Designing a minibinder against the CbiE subunit of precorrin-6y methyltransferase

The target is precorrin-6y C5,15-methyltransferase (decarboxylating), CbiE subunit, from an uncultured Porphyromonas species, possibly a single domain of it.

Target sequence: MPIRLLTLQALELPKRSVMWDVGFCTGSISIEAKLCFPNLDIVSFEIRQECERLMDINSHRFGAPGIETVMGDFTEIDISSFPAPDAVFIGGHGGKLREIIGKLVGVMRPGGTIVFNSVSDESRAMFEDAAREFSLNLHMERRIALDDYNPITIMKGDL

Starting binder sequence: MSREQIEEIYDLYIIVLPLEDIEEVADILVDQFKDDFGSEEDIEEAKKILKELLEEYKEKLEQ

Folding the sequences together gives this model.
Amino acid sequence: MPIRLLTLQALELPKRSVMWDVGFCTGSISIEAKLCFPNLDIVSFEIRQECERLMDINSHRFGAPGIETVMGDFTEIDISSFPAPDAVFIGGHGGKLREIIGKLVGVMRPGGTIVFNSVSDESRAMFEDAAREFSLNLHMERRIALDDYNPITIMKGDL
Amino acid sequence: MSREQIEEIYDLYIIVLPLEDIEEVADILVDQFKDDFGSEEDIEEAKKILKELLEEYKEKLEQ
């Protein structure tokens, strides 16, 4: 579980008021964040309907009530009614990473952060390009492997 | 994508067992990163590895 803990650390949750989880999948990041910080407001977005059931089951099983679940395409949802985030994790993007980041920059609180776990050179370049386009301060945690695999890169863009 | 990267994907997202069908959970995890796989063969190998990891986790819980 080291990658999940490092991801949560990168979000800097002790100083945050509102976290968004874009592409929450199984709900793991949202649930662990809520368990560690019960007073954190969490809004979690996912397009895939089958994931809504997983979030419901998992949040109930682990005792993490109060995560606001929003089903739909993040790029099409009216996000103005939700509390503005100061921390965002992007777990899934469906090839729309630039559009998602652009939408986030338009609503996030000053001094907020966007965290993304990159599994490929292509997705890393997409995040780098978006950070440059939207003037984010880019940070990357490159973990060194002594064998022939590339660890997942934790990427962070500060507003 | 290497087995070690698939293990990190598993570590990032796994929190539910035995509540779910392992086939369904493996499909959901593979779909989360489908644009990062180079071929259908890579997708099927990733799904195979994820199912193995999920079965091992399920067995530990049932002990």

None of these binders has been made or tested; every structure and binding effect is a prediction.

Problem 1. What predicted consequence do the binder changes p.Glu4Tyr, p.Gln32Met and p.Phe33Ile have for binding? Solution. Binding is predicted to weaken, and the mutant cannot be placed reliably. Originally, Glu4 rests against target Tyr149 and Phe33 against target Val119, while Gln32 hydrogen-bonds to target Arg48 and the backbone of Gly23 and Gly91. Methionine lacks the amide for those bonds, a plausible but unisolated cause.

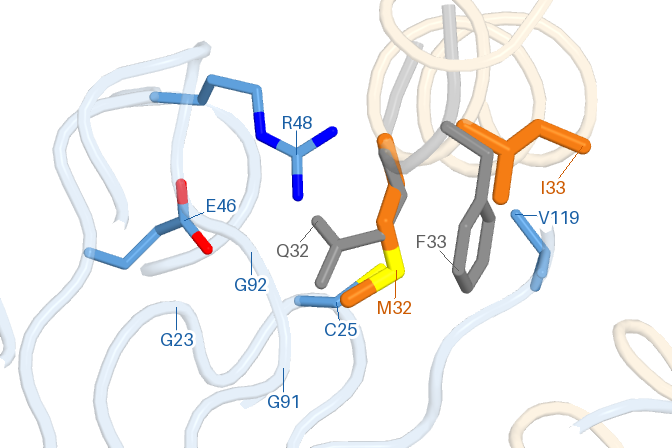
Changes p.Gln32Met and p.Phe33Ile near target Gly23, Arg48, Gly91 and Val119, with old side chains gray, new ones orange and target residues blue. Only one of the repeated predictions is pictured each time, with dashes for its possible hydrogen bonds; some don't hold up in repeat predictions, and the text doesn't count them.

Problem 2. Do p.Glu20Met and p.Leu29Lys give better predicted affinity than the best design so far, the starting binder? Solution. No, far poorer predicted affinity, with no dependable bound structure. Methionine cannot keep Glu20's salt bridge to target Arg53. Leu29, in the second helix, only grazes target Cys25 and Thr26, but a charge here might disturb the binder's own packing. Either change could be responsible.

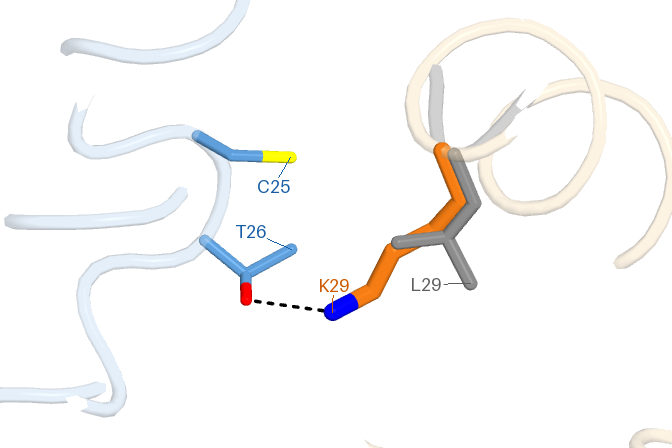
Change p.Leu29Lys beside target Cys25 and Thr26.

Problem 3. Suppose someone swaps in p.Phe33Ile alone. Is that a predicted upgrade? Solution. No, more of a wash in the prediction, and it is not kept. Isoleucine loses the ring's contact with target Val119, while binder Asp35 gains contact with target Gly94. The ring seems dispensable, which points to the other changes in mutant 1.

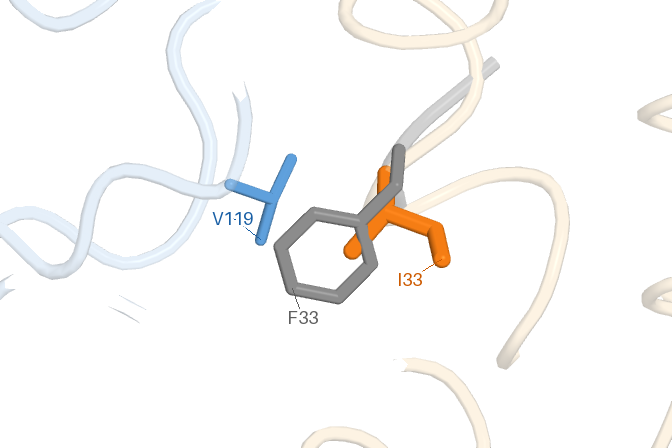
Change p.Phe33Ile near target Val119.

Problem 4. Is the p.Ser2Thr mutant predicted to be a stronger binder? Solution. No, it is expected to bind about as well and is set aside. Near the binder's N-terminus, serine brushes target Tyr149 and threonine brushes target Asn150, so the added methyl probably has little to grip.

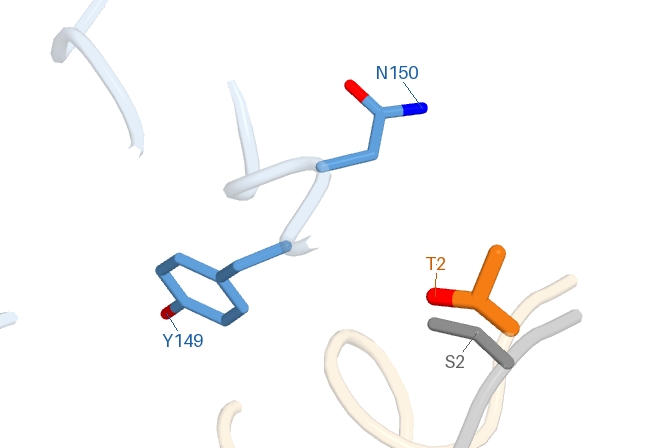
Change p.Ser2Thr near target Tyr149 and Asn150.

Problem 5. Is the mutant with p.Leu12Ala, p.Ile15Phe and p.Asp36Gly a predicted improvement or regression? Solution. A predicted regression, with its placement uncertain. Leu12 normally lies against target Arg4 and Ile29, Ile15 nestles among target Ser28, Ile31, Asn58 and Phe62, and Asp36 hydrogen-bonds to target Ser120. Alanine removes packing surface, phenylalanine may crowd its site and glycine has no side chain to bond with; their effects cannot be separated.

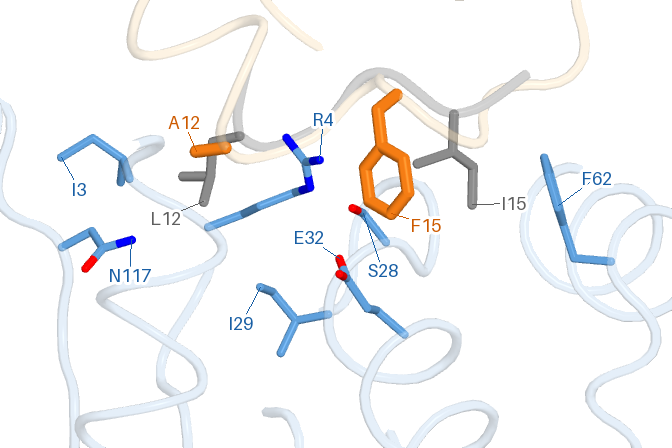
Changes p.Leu12Ala and p.Ile15Phe among target Arg4, Ser28, Ile29 and Phe62.

Problem 6. What do p.Tyr13Thr and p.Ile28Ser do to predicted binding? Solution. Predicted binding becomes much weaker, and no convincing complex emerges. Tyr13, ending the first helix, lies against target Cys25 and hydrogen-bonds to the backbone of target Gly91. Ile28, in the second helix, contacts target Glu50 and Leu54. Small polar replacements probably leave these surfaces poorly covered.

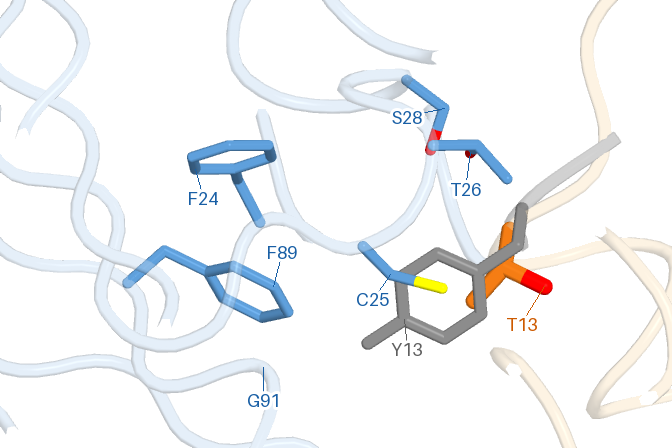
Change p.Tyr13Thr near target Cys25, Thr26 and Gly91.

Problem 7. Do p.Leu12Phe, p.Pro18Ile and p.Ile28Ala give better computed affinity than the best design so far? Solution. No, poorer computed affinity, and the binding position is unresolved. Phenylalanine adds bulk where leucine meets target Arg4 and Ile29, and alanine is probably too short to cover target Leu54. The loop's Pro18 hardly meets target Arg61, though replacing it could alter the loop's shape. No single change can be blamed.

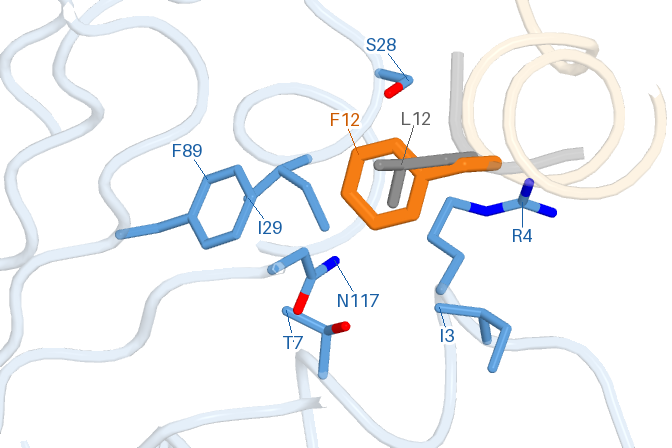
Change p.Leu12Phe among target Ile3, Arg4, Ile29 and Phe89.

Problem 8. Would swapping in p.Tyr13Phe, p.Leu19Gln and p.Glu20Asp be a predicted upgrade? Solution. No, a predicted wash, so none is kept. Phe13 loses the bond to target Gly91 but still lies against target Cys25, suggesting that the ring matters more than the hydroxyl. Position 19 makes no lasting contact either way. The shorter Asp20 gives up the salt bridge to target Arg53, so that loss alone is unlikely to explain mutant 2.

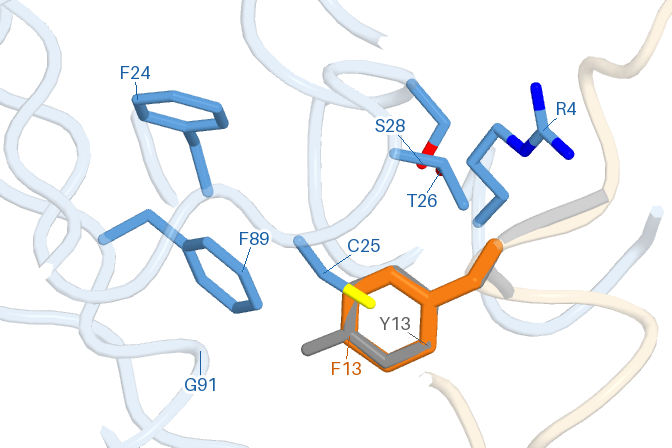
Change p.Tyr13Phe near target Cys25, Thr26 and Gly91.

Problem 9. Is the mutant with p.Glu24Leu and p.Ile28Met a stronger binder in the prediction? Solution. No, its predicted binding is about the same, and it is dropped. Leu24 trades a salt bridge with target Arg53 for packing against target Glu50 and Leu54, which Ile28 used to cover. Met28 shifts to target Arg48 and Cys51. This patch apparently accepts different arrangements of sizeable nonpolar side chains.

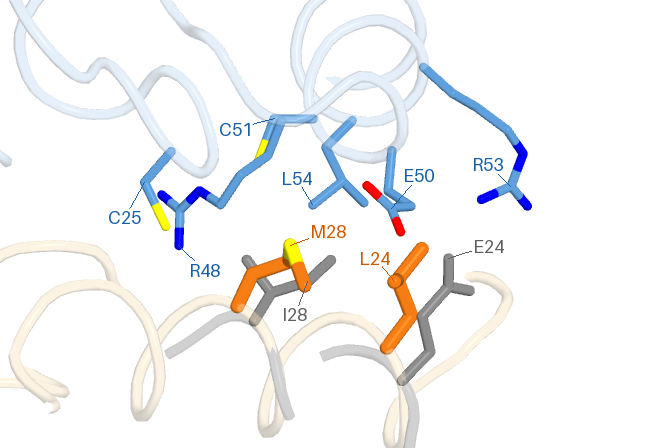
Changes p.Glu24Leu and p.Ile28Met near target Arg48, Glu50, Cys51, Arg53 and Leu54.

Problem 10. Do p.Glu4Met, p.Glu24Asp and p.Asp36Thr make a predicted improvement or regression? Solution. A predicted regression, without a trustworthy bound arrangement. The original residues meet target Tyr149, Arg53 and Ser120, respectively. Mutant 9 copes without Glu24's salt bridge, so suspicion leans toward the other changes, both of which remove a carboxylate.

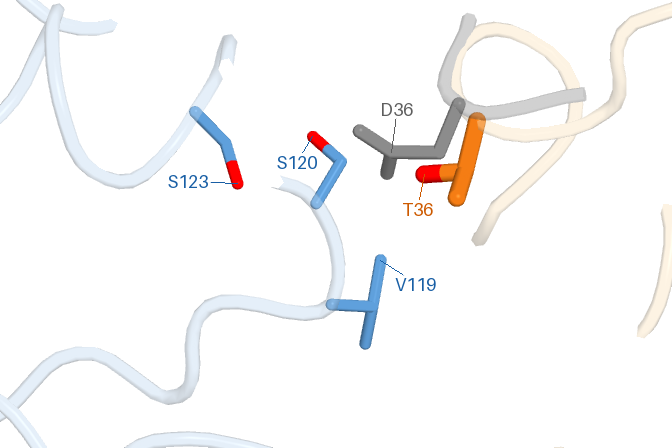
Change p.Asp36Thr near target Val119, Ser120 and Ser123.

Problem 11. What consequence are p.Glu8Ile and p.Tyr13Ala expected to have for binding? Solution. Binding is expected to weaken, and the mutant's position is uncertain. Glu8, in the first helix, forms a salt bridge with target Arg143 and a hydrogen bond to the backbone of target Ile152; isoleucine can do neither. Alanine also removes the ring that lies against target Cys25. Either loss could account for the result.

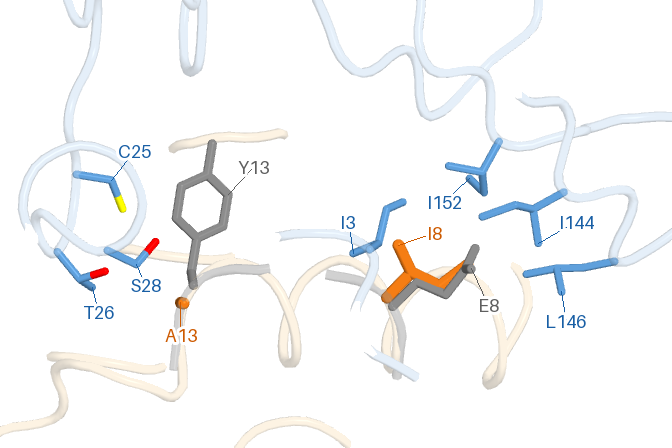
Changes p.Glu8Ile and p.Tyr13Ala near target Cys25, Thr26 and Ile152.

Problem 12. Do p.Val16Asp and p.Leu19Gly give better predicted affinity than the best design so far? Solution. Yes, better predicted affinity, and this mutant becomes the best design so far. In the loop between the helices, Val16 touches target Asn58, whereas Asp16 lies against target Arg61 and Phe62 and forms a salt bridge with the arginine. That charge pairing is an appealing explanation, but Gly19, despite making no lasting contact, may help the loop bend.

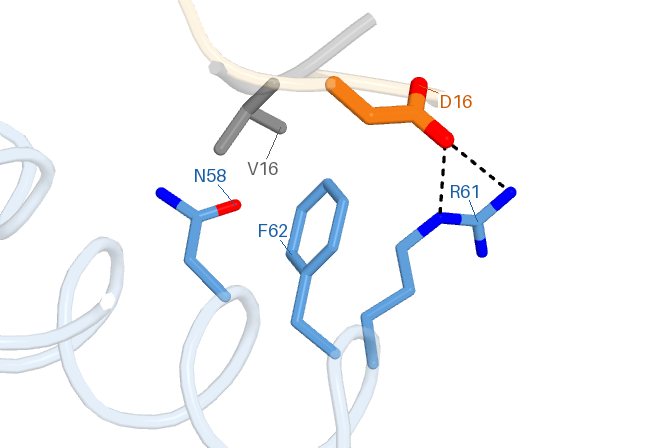
Change p.Val16Asp near target Asn58, Arg61 and Phe62.

Problem 13. Suppose p.Asp36Asn is swapped in. Is that an upgrade for predicted binding? Solution. No, a predicted downgrade. Asp36 contacts target Val119 and hydrogen-bonds to target Ser120 and Ser123. Asparagine keeps Val119 and Ser123 but loses Ser120. Since the side chains are nearly the same size, the charged carboxylate is probably the better partner for these serines.

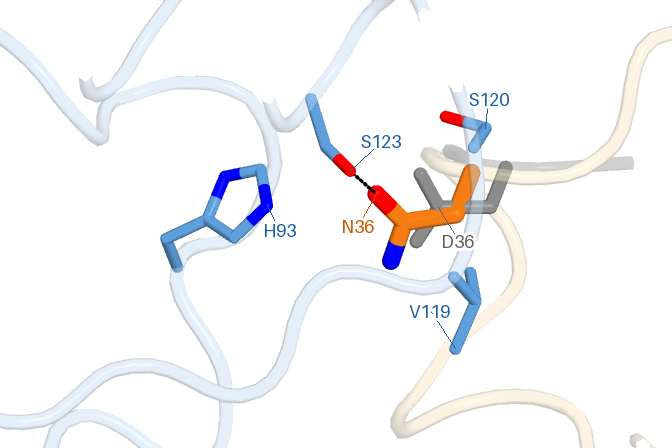
Change p.Asp36Asn near target Val119, Ser120 and Ser123.

Problem 14. Is the mutant with p.Ser2Ile, p.Leu12Phe and p.Asp36Glu predicted to bind more strongly? Solution. No, it is predicted to be a far weaker binder. Ile2 makes no lasting contact, Glu36 preserves aspartate's contacts, and Phe12 adds target Ile3, Thr7 and Phe89 to leucine's partners. However, binder Met1 leaves target Val119, Ile14 loses its backbone bond to target Arg4, and binder Glu4 approaches the like-charged target Asp147. The larger ring may shift the first helix, although no mutant isolates it.

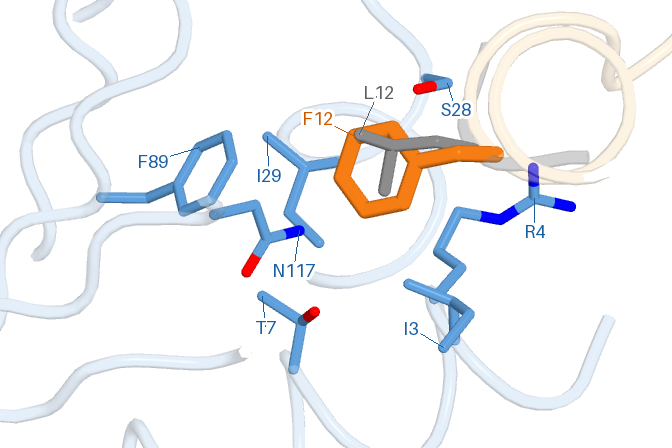
Change p.Leu12Phe among target Ile3, Arg4, Thr7, Ile29 and Phe89.

Problem 15. Are p.Ile15Leu and p.Ile28Val together a predicted improvement or regression? Solution. Neither; the mutant is predicted to perform on par and is not adopted. Leu15 keeps target Ile31 and Phe62 while exchanging Asn58 for Ser28. Val28 keeps target Glu50 and Leu54 and adds Cys51. Similar aliphatic side chains seem to fill both sites adequately.

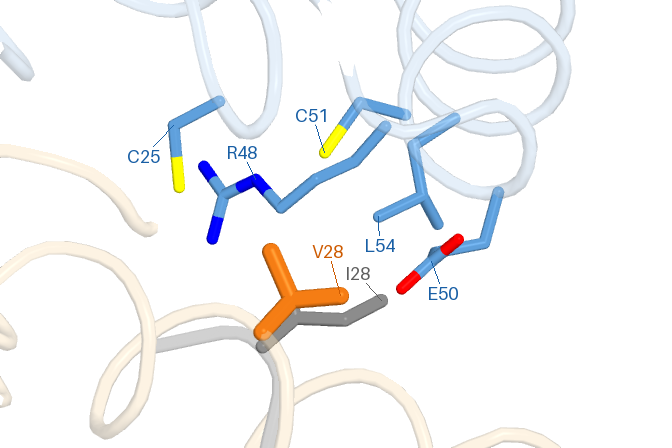
Change p.Ile28Val near target Glu50, Cys51 and Leu54.

Problem 16. How do p.Glu8Asp and p.Gln32Asn affect computed binding? Solution. Computed binding becomes weaker. Each change keeps the functional group but shortens the side chain by one carbon. Asp8 loses the salt bridge to target Arg143 and the bond to target Ile152's backbone. Asn32 still bonds to target Arg48 and Gly91 but misses Gly23. Reach probably matters at one or both positions.

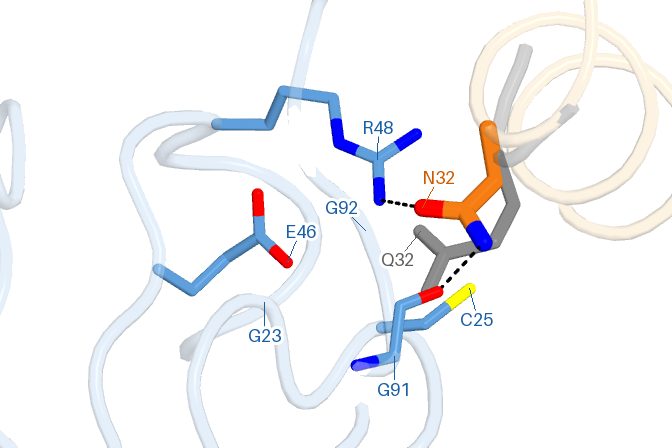
Change p.Gln32Asn near target Gly23, Cys25, Arg48 and Gly91.

Problem 17. Do p.Ile15Met, p.Glu20Phe and p.Phe33Tyr give better modelled affinity than the best design so far? Solution. Yes, better modelled affinity, and all three are carried forward. Flexible Met15 keeps target Ile31, Asn58 and Phe62 and also reaches Ser28. Tyr33 rests on target Val119 as before. Phe20 gives up the salt bridge to target Arg53 without a lasting contact in return, and binder Asp16 loses its bridge to target Arg61. Methionine's fit may help, but the contacts do not fully explain the gain.

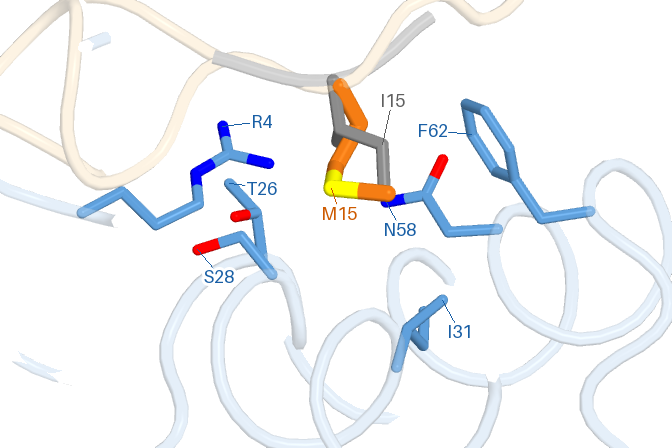
Change p.Ile15Met among target Ser28, Ile31, Asn58 and Phe62.

Problem 18. Would swapping in p.Met15Thr and p.Asp16Phe upgrade predicted binding? Solution. No, a predicted downgrade. Thr15 keeps only target Ser28, losing Ile31, Asn58 and Phe62, probably because it is too short and polar. Phe16 touches target Phe62 as aspartate does but cannot pair with a positive charge. Binder Leu12 and Ile14 also lose backbone bonds to target Arg4. Both changes may contribute.

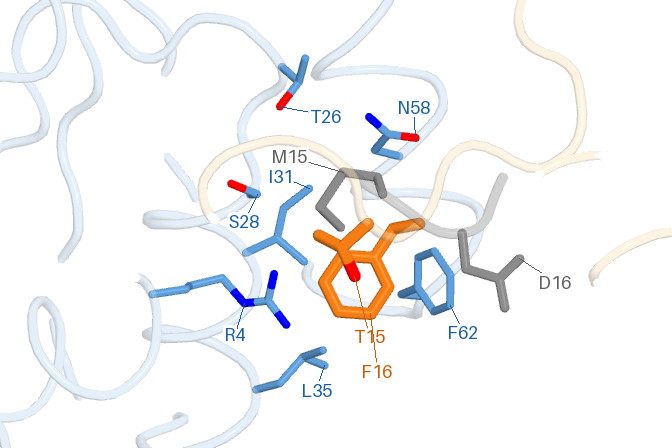
Changes p.Met15Thr and p.Asp16Phe near target Ser28, Ile31, Asn58 and Phe62.

Problem 19. Is the p.Pro18Thr mutant predicted to be a stronger binder? Solution. Yes, it is predicted to be stronger, and the change is kept. Pro18 simply leans on target Arg61, whereas Thr18 hydrogen-bonds to it through the binder's backbone, and binder Asp16 regains its salt bridge to that arginine. Removing proline's ring plausibly lets the loop settle around Arg61. Isoleucine here is seen only alongside other changes, in mutant 7, so the benefit cannot be assumed for other replacements.

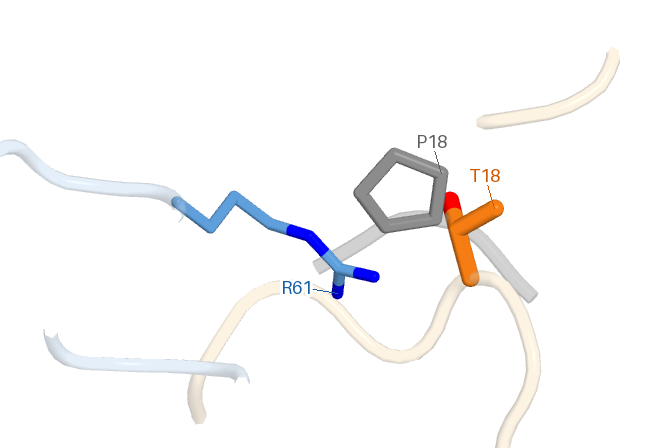
Change p.Pro18Thr beside target Arg61.

This mutant is the best design overall, with far better predicted binding than the start and a confidently modelled interface. It carries p.Ile15Met, p.Val16Asp, p.Pro18Thr, p.Leu19Gly, p.Glu20Phe and p.Phe33Tyr. In this complex, Phe20 does lie against target Arg53, Leu54, Ile57 and Asn58, and Gly19's backbone bonds to target Arg53.

Final binder sequence: MSREQIEEIYDLYIMDLTGFDIEEVADILVDQYKDDFGSEEDIEEAKKILKELLEEYKEKLEQ

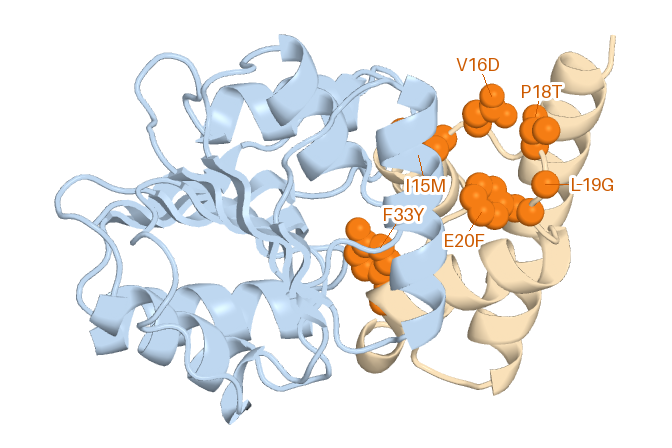
The whole final complex, target pale blue and binder pale orange, with side chains that differ from the start as orange spheres.

The predictions favor keeping the binder's helical anchors: Glu8 reaching target Arg143, Leu12 against target Arg4 and Ile29, an aromatic ring at 13 on target Cys25, an aliphatic residue at least as large as valine at 28 near target Leu54, Gln32 bonding to target Gly23, Arg48 and Gly91, and Asp36 at target Ser120. In the loop, they favor methionine at 15 against target Ile31 and Phe62, aspartate at 16 and threonine at 18 around target Arg61, and glycine at 19 followed by phenylalanine. Salt bridges to target Arg53 appear optional.

The predictions disfavor shortening Glu8 or Gln32, shrinking or enlarging Leu12, placing small residues at 13, 15 or 28, putting lysine at 29 and neutralizing Asp36. Only the effects of p.Asp36Asn and p.Pro18Thr among these preferences rest on single changes; the rest are inferred from combinations.